Side-chain replacements in a nanobody designed against sirohydrochlorin chelatase

The target is sirohydrochlorin chelatase from Sessilibacter corallicola, possibly a single domain of it: MSNPIHENAKCLLIMAHGSRAQQANDEFAAIVEKMKPLLASYQHVEAIFLELCEPSMKRAVEKNYQLGFRKFDIYPMFFNKGKHVGVDIPNQIDACLAEFKNTDIKQLDYFGSFDSFADSMVKHIEQQ

The starting nanobody, numbered sequentially along its chain, is: EVQLVESGGGLVQPGGSLRLSCAASGRTSNTYGMGWYRQAPGKGRELVAGIAVRSGGTGYADSVKGRFTISRDNAKNTLYLQMNSLRPEDTAVYYCAFIILKDPRYSGDYTIYWGQGTLVTVSS

Computed backbone of the complex, before any changes:
């Protein structure tokens, strides 16, 4: 009687640029794994890459779309807005919206825009 | 290799219920997710419901929300679809699918395995 009802999962896709150095991609994926149990408002969380490593946004959306997931938030793990945050990511989102019907894909504010970012860095530096 | 066998289809009256099963065998340890699709005569294959393995998150087509429930039994490698309040437009061949990752650390390289299908007919 108290079983979950038919609610579609909301997916969070955490994006790094991607690296030809696979160790860097492994490290990023491990950080995302640590975040998963802390992200209460998302039923599914995975690492994606803008380029140079799989999965791309398209591949991740496609895979989850095939399981019925229609709502995606994109979190750019970038220090600066730049062309990637301002142009490339919105273009990838537009392409996914065109290909995967009835999806809701929202770009969240990028990591570097976080108000407490500087405070967190100072704390980390001064503790070393 | 993964093999998927659906069962539980059949003829049922409108308003009735059926429970579909999909038994998986082979290398299923890297399963990312599982789902049910259906294909009515003359139409394309469409999603019915899906479930992600690690999160348990589910997705449903709007046409079946509130009537169909996807579930799984990890111990038996079996996926279920409980179909209630069936309508003539639910008539289709139902297929299960497993998304299997090639590398469990990254979800970008995967293979989708399909069953052979089970026919559901909803008719007076």
């Amino acid at each position: 009687m108290s079983n979950p009802i038919h609610e579609n999962a909301k997916c969070l896709l955490i994006m790094a640029h991607g690296s030809r150095a696979q160790q860097a991609n492994d490290e990023f994926a491990a950080i995302v794994e640590k975040m998963k149990p802390l992200l209460a408002s998302y039923q599914h969380v995975e690492a994606i890459f803008l380029e140079l490593c799989e999965p791309s946004m398209k591949r991740a959306v496609e895979k989850n779309y095939q399981l019925g997931f229609r709502k995606f938030d994109i979190y750019p793990m970038f220090f600066n807005k730049g062309k990637h945050v301002g142009v490339d990511i919105p273009n990838q989102i537009d392409a996914c919206l065109a290909e995967f019907k009835n999806t809701d894909i929202k770009q969240l504010d990028y990591f570097g825009s976080f108000d407490s970012f500087a405070d967190s860095m100072v704390k980390h530096i001064e503790q070393q | 290799e993964v093999q998927l066998v659906e069962s539980g289809g059949g003829l049922v009256q409108p308003g009735g219920s059926l429970r579909l099963s999909c038994a998986a065998s082979g290398r299923t340890s890297n399963t990312y997710g599982m789902g049910w699709y259906r294909q009515a005569p003359g139409k394309g294959r469409e999603l019915v419901a899906g479930i992600a393995v690690r999160s348990g998150g589910t997705g449903y087509a709007d046409s079946v929300k509130g009537r169909f429930t996807i579930s799984r039994d990890n111990a038996k490698n079996t996926l279920y679809l409980q179909m209630n309040s069936l309508r003539p437009e639910d008539t289709a061949v139902y297929y299960c699918a497993f998304i299997i990752l090639k590398d469990p650390r990254y979800s970008g390289d995967y293979t989708i395995y399909w069953g052979q299908g089970t026919l559901v007919t909803v008719s007076s």

All structures and binding effects described here are predicted by computation, and none has been measured in the laboratory.

The modeled complex suggests that the first candidate, with Gly57→Tyr in CDR2 and Pro104→Arg in CDR3, binds more tightly than the starting design. Gly57 only grazes the target's Ala9, Gln43 and Phe69, whereas the tyrosine packs against all three. Position 104 has no steady contact before or after, so the added packing is the likelier cause, although the replacements are not tested apart. This candidate becomes the working design.

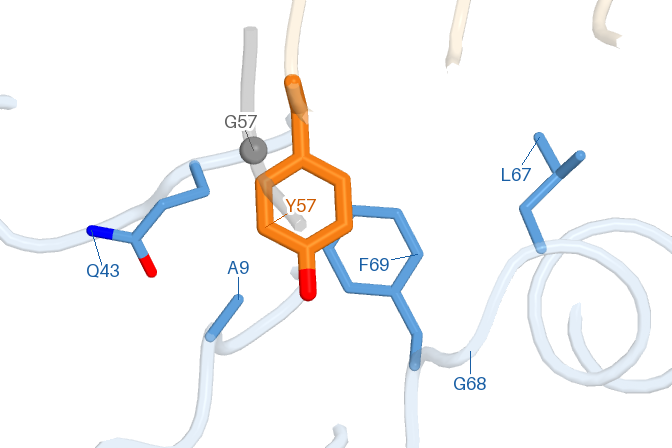
Gly57→Tyr near the target's Ala9, Gln43 and Phe69, with old side chains in gray, new ones in orange and target residues in blue. Each close-up shows one of several predicted models, with close polar atoms joined by dashes; only those that persist from model to model count as bonds in the text.

The CDR3 pair Asp109→Tyr and Tyr110→Asp greatly weakens predicted affinity and is discarded. In the working design, Asp109 forms a salt bridge with the target's Arg59, while Tyr110 packs against Arg59 and Lys63 and hydrogen-bonds to Arg59 and Glu62. The candidate cannot be placed with confidence, but the exchange probably disturbs both the charge pairing and the ring's packing.

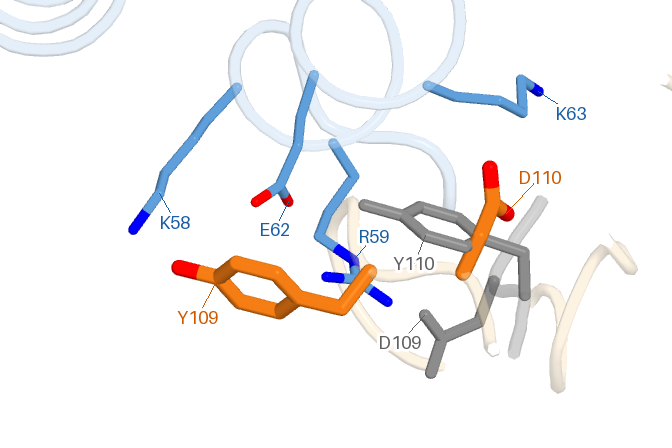
Asp109→Tyr and Tyr110→Asp, laid onto the earlier pose, beside the target's Arg59, Glu62 and Lys63.

If Tyr32→Val in CDR1 and Arg54→Lys in CDR2 are made together, the working design is predicted to remain much the better binder. Tyr32 hydrogen-bonds to the target's His44 and Asn64 and packs against both, as well as Lys63 and Leu67. Arg54 pairs with the target's Glu33. No reliable pose emerges. Lysine keeps the positive charge, while valine has neither ring nor hydroxyl, which makes position 32 the stronger suspect.

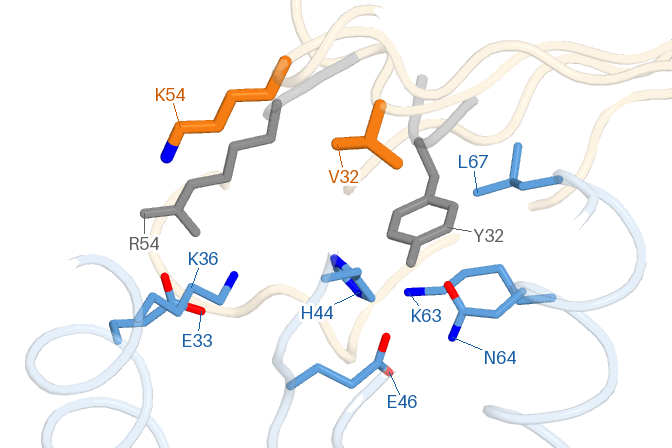
Tyr32→Val and Arg54→Lys with the target's Glu33, Lys36, His44, Lys63, Asn64 and Leu67.

The next candidate combines Ile99→Asp and Tyr106→Ser in CDR3. Predicted binding is sharply diminished, and the pair is dropped. Ile99 packs against the target's Lys63 and Leu67, and Tyr106 against Asn25, Asp26 and Ala29. The new arrangement is uncertain, but aspartate would bring a charge to a nonpolar contact, and serine would offer far less surface than tyrosine.

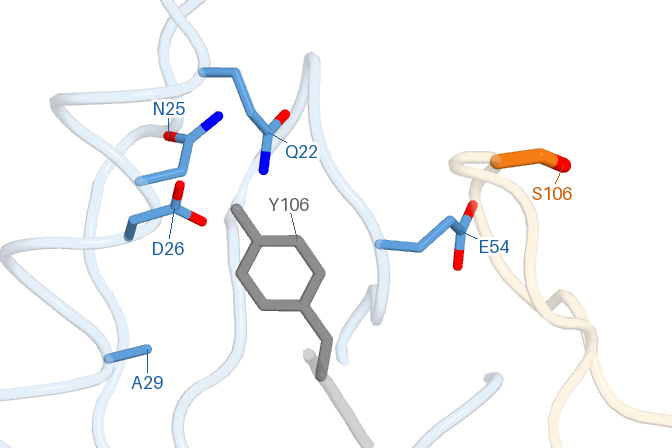
Tyr106→Ser, laid onto the earlier pose, near the target's Asn25, Asp26 and Ala29.

Upon Gly33→Ala in CDR1 and Ile99→Gln, the complex is predicted to form much less readily, so neither is kept. Gly33 lies just within reach of the target's Leu67, and even a methyl group may crowd it. No dependable pose is available to check this. Glutamine, like aspartate, also puts a polar group where Ile99 meets Leu67, a possible cause common to both candidates.

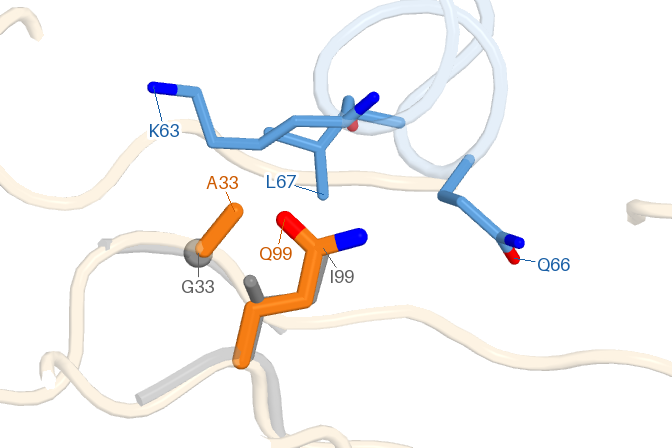
Gly33→Ala and Ile99→Gln, laid onto the earlier pose, beside the target's Lys63, Gln66 and Leu67.

The interface after Arg54→Trp and Tyr110→Gln is plausibly less stable, according to the prediction, and the working design stands. Tryptophan cannot reproduce the salt bridge to the target's Glu33. Glutamine can hydrogen-bond but has no flat ring to lay against Arg59 and Lys63. With the binding geometry unresolved, either loss could be responsible.

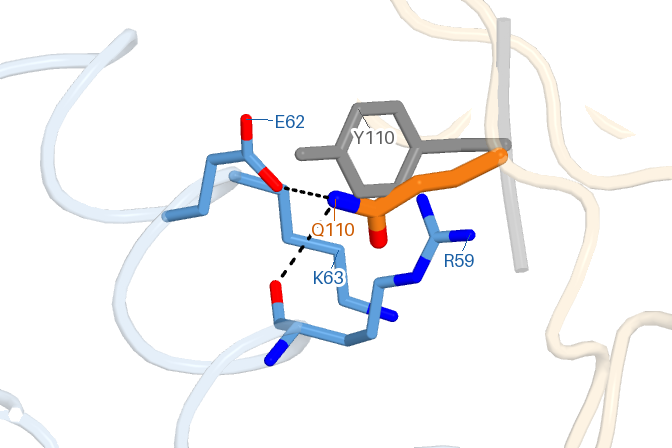
Tyr110→Gln beside the target's Arg59, Glu62 and Lys63.

Modeling suggests that Gly50→Trp in CDR2 with Ser107→Ala in CDR3 loosens binding greatly, and the pair is set aside. Gly50 brushes the target's Leu67, and Ser107 lightly touches Glu46 and Pro55. Neither has much contact to lose, so the bulk of tryptophan is the more natural explanation, although there is no trustworthy pose in which to see a clash.

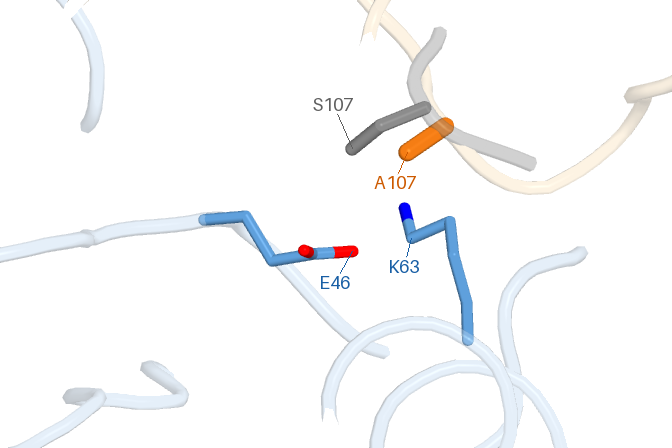
Ser107→Ala near the target's Glu46 and Lys63.

Tyr110→Phe, made alone, improves predicted affinity and enters the working design. Removing the hydroxyl ends the side-chain hydrogen bonds to the target's Arg59 and Glu62, while the backbone bond to Arg59 survives. The ring now packs against Glu62 as well as Arg59 and Lys63. These charged residues have hydrocarbon stems, and covering them appears to matter more than bonding to their tips.

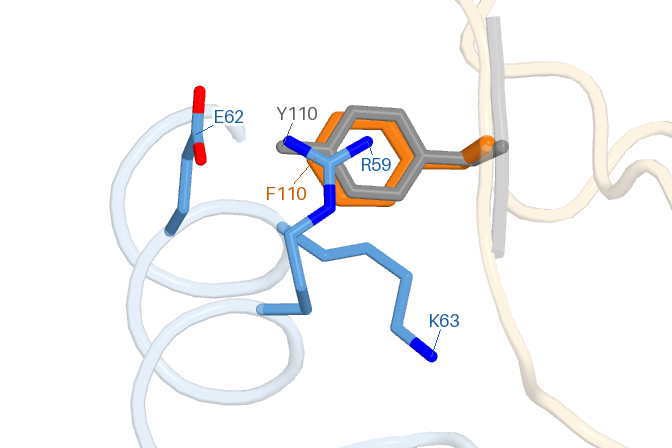
Tyr110→Phe with the target's Arg59, Glu62 and Lys63.

If the CDR2 replacements Gly50→Tyr and Gly59→Leu go ahead, the working design is expected to remain the far better binder. Both glycines now make only glancing contact with the target's Ile5, and the candidate has no well-defined pose. A second large residue at position 50 again suggests a shortage of room, though the leucine may share the responsibility.

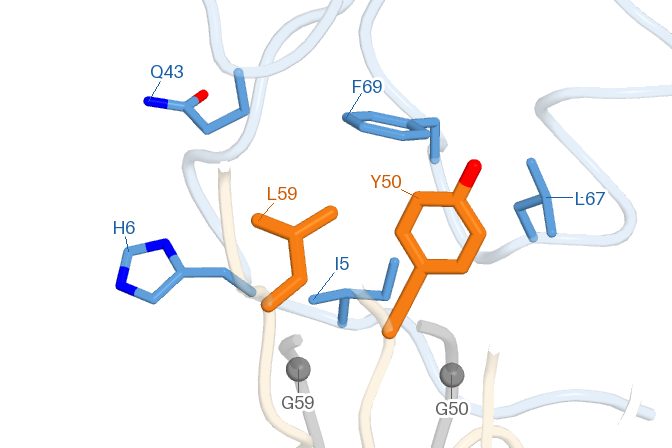
Gly50→Tyr and Gly59→Leu near the target's Ile5, His6 and Leu67.

Here Thr31→Ile in CDR1 and Ala52→Val in CDR2 are examined. Predicted binding is enhanced, and both are carried forward. Neither original residue touches the target steadily, nor does Ile31, but Val52 packs against the target's His44. The binder's Ser55 also gains packing on His44, and its Tyr57 on Phe69. Valine may fill a small gap and settle the loop, although a contribution from Ile31 cannot be excluded.

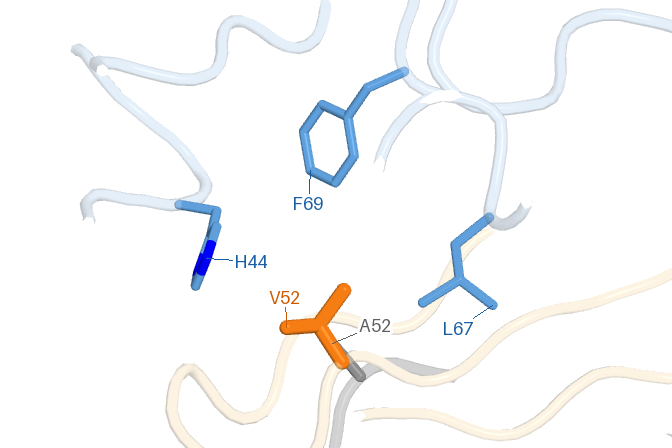
Ala52→Val beside the target's His44, Leu67 and Phe69.

Upon Tyr57→Phe and Ser107→Pro, the modeled complex forms less readily, and the working design is retained. Phenylalanine preserves the packing on the target's Ala9, Gln43 and Phe69. Proline still meets Pro55 and adds a backbone hydrogen bond to Lys63. Elsewhere, however, the binder's Tyr32 loses a hydrogen bond to the target's Glu46, and Val52 shifts from His44 to Leu67. A stiffer CDR3 might displace the binder, but the missing hydroxyl could also matter.

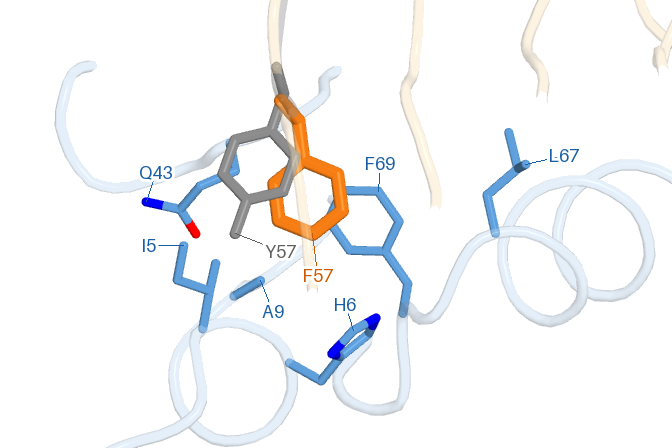
Tyr57→Phe among the target's His6, Ala9, Gln43 and Phe69.

The interface after Gly108→Ser in CDR3 is predicted to be about as stable as before, and the replacement is not adopted. Glycine only skims the target's Glu54, Pro55 and Lys63, whereas serine makes a backbone-to-backbone hydrogen bond with Glu54. The binder's Ser107 gains packing on Phe49, but its framework residue Tyr37 loses a hydrogen bond to Gln66. The gains and the loss may cancel.

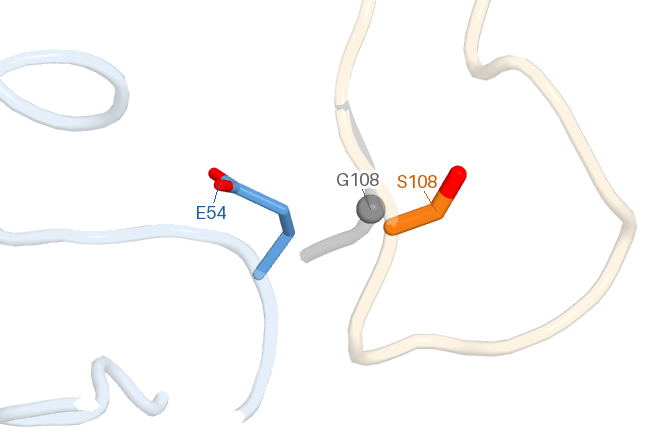
Gly108→Ser next to the target's Glu54.

The modeled complex suggests that Gly35→Trp in CDR1 with Val52→Ile loosens binding considerably, and both are rejected. Tryptophan packs on the target's Gln66 and Leu67, where glycine hardly reached Leu67, and isoleucine adds Leu67 and Phe69 to the His44 contact. Yet the binder's Tyr37 loses both hydrogen bonds to Gln66, and Tyr32 its packing on Asn64. The extra bulk seems to make contacts by displacing more valuable ones.

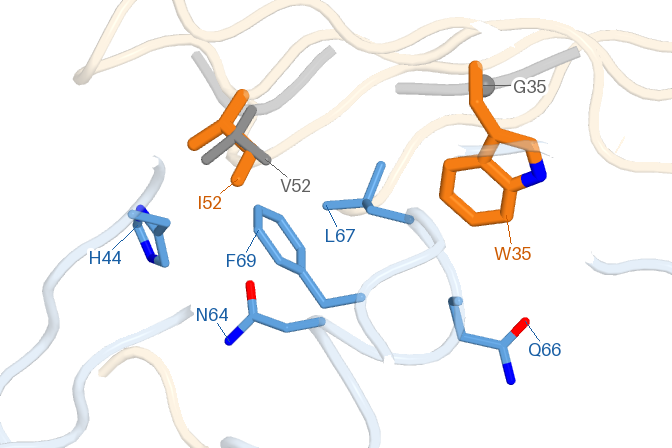
Gly35→Trp and Val52→Ile with the target's His44, Asn64, Gln66, Leu67 and Phe69.

Pairing Tyr32→Val with Tyr106→His severely weakens predicted affinity, leaving the working design unchanged. Tyr106 by now only grazes the target's Glu33 and Lys63, whereas Tyr32 hydrogen-bonds to His44, Glu46 and Asn64 and retains its broad packing. The candidate has no convincing pose. Valine at position 32 has now accompanied a large decline with different partners, which implicates it without isolating it.

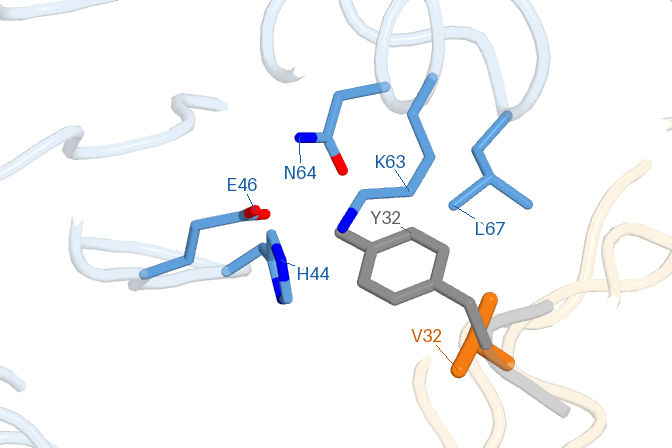
Tyr32→Val among the target's His44, Glu46, Lys63, Asn64 and Leu67.

If Gly56→Asn in CDR2 and Ser107→Gly go ahead, the working design is predicted to be outperformed, so this candidate takes its place. Position 56 makes no steady contact either way, and Gly107 trades serine's packing on the target's Pro55 for faint contacts around it. The binder's Val52 gains Leu67, while Arg54 loses its salt bridge to Glu33, which therefore seems dispensable. These contacts do not clearly explain the improvement.

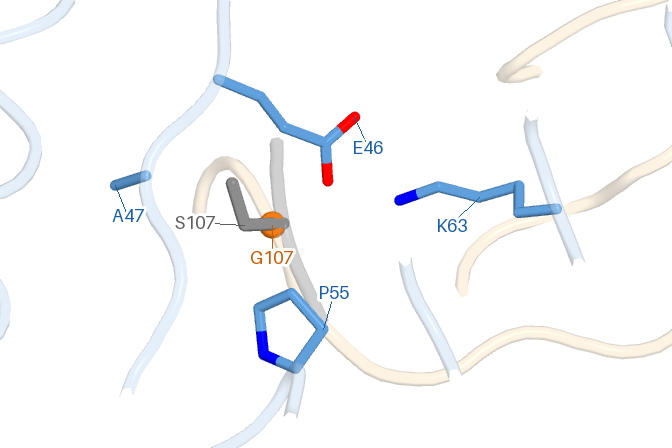
Ser107→Gly near the target's Glu46, Pro55 and Lys63.

The next candidate carries Arg105→Tyr and Gly107→Thr in CDR3. Predicted binding is essentially unaffected, and neither is retained. Tyrosine, like arginine, scarcely reaches the target's Asp26. Threonine hydrogen-bonds to the target's Gln22 and packs against Phe49 and Cys53, and the binder's Gly108 gains a backbone bond to Glu54. Meanwhile Tyr57 loses its packing on the target's Ala9, perhaps offsetting these gains.

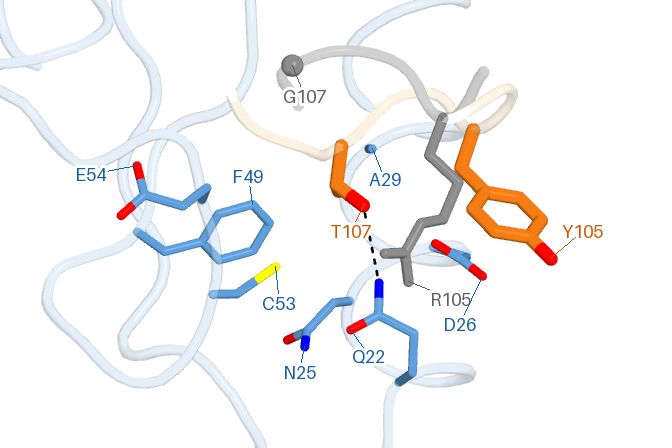
Arg105→Tyr and Gly107→Thr near the target's Gln22, Asp26, Phe49 and Cys53.

Upon Gly107→Thr alone, the complex is predicted to form less readily, so glycine stays. Threonine now hydrogen-bonds to the target's Glu46 and, through its backbone, to Lys63. However, the binder's Asp109 loses its salt bridge to Arg59, and Tyr32 its packing on Asn64. Because the same threonine sits differently alongside Tyr105, its effect probably depends on how the whole loop settles.

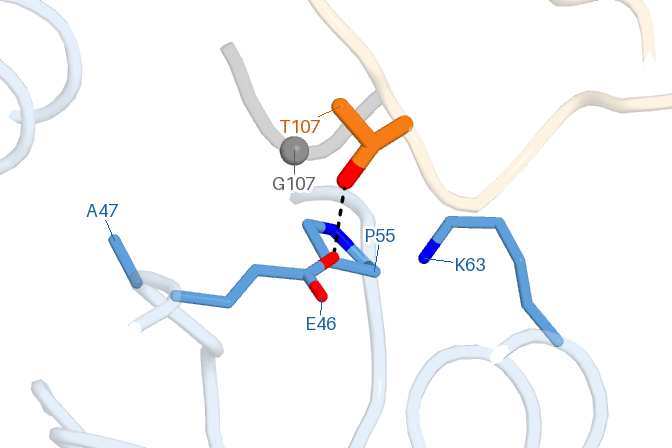
Gly107→Thr near the target's Glu46, Pro55 and Lys63.

The best design overall carries Thr31→Ile, Ala52→Val, Gly56→Asn, Gly57→Tyr, Pro104→Arg, Ser107→Gly and Tyr110→Phe. It is predicted to bind far better than the starting nanobody, with moderate confidence in the modeled interface. Its sequence is: EVQLVESGGGLVQPGGSLRLSCAASGRTSNIYGMGWYRQAPGKGRELVAGIVVRSNYTGYADSVKGRFTISRDNAKNTLYLQMNSLRPEDTAVYYCAFIILKDRRYGGDFTIYWGQGTLVTVSS

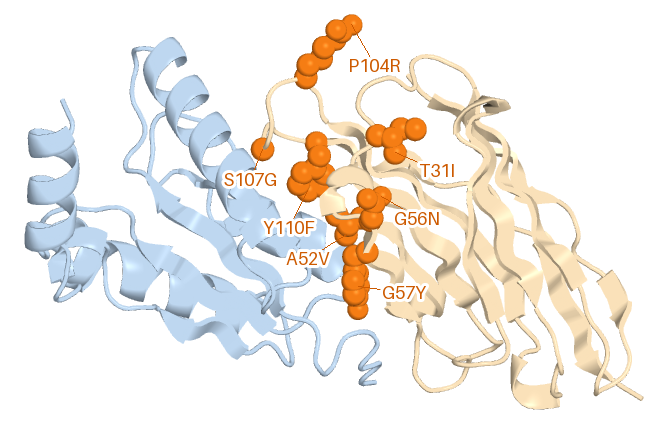
The final complex, with the target in pale blue, the binder in pale orange and side chains that differ from the start as orange spheres.

The predictions favor a binder that covers the target's helix from Arg59 to Leu67 and the neighboring His44. On the binder, this calls for tyrosine at 32 to combine packing with hydrogen bonds, tyrosine at 37 to bond with Gln66, and a nonpolar residue such as isoleucine at 99 against Leu67. Phenylalanine is preferred to tyrosine at 110, beside an aspartate at 109 that pairs with Arg59. In CDR2, valine at 52 suits His44 and Leu67, while tyrosine at 57 covers Ala9, Gln43 and Phe69.

The predictions also favor keeping glycine at binder positions 33, 35, 50, 59 and 107, though only at 107 is a replacement tested alone. The changes to avoid appear to be large side chains at these glycines, polar residues at 99, loss of the ring at 32 or 110, and new contacts won at the expense of those made by Tyr32, Tyr37 and Asp109.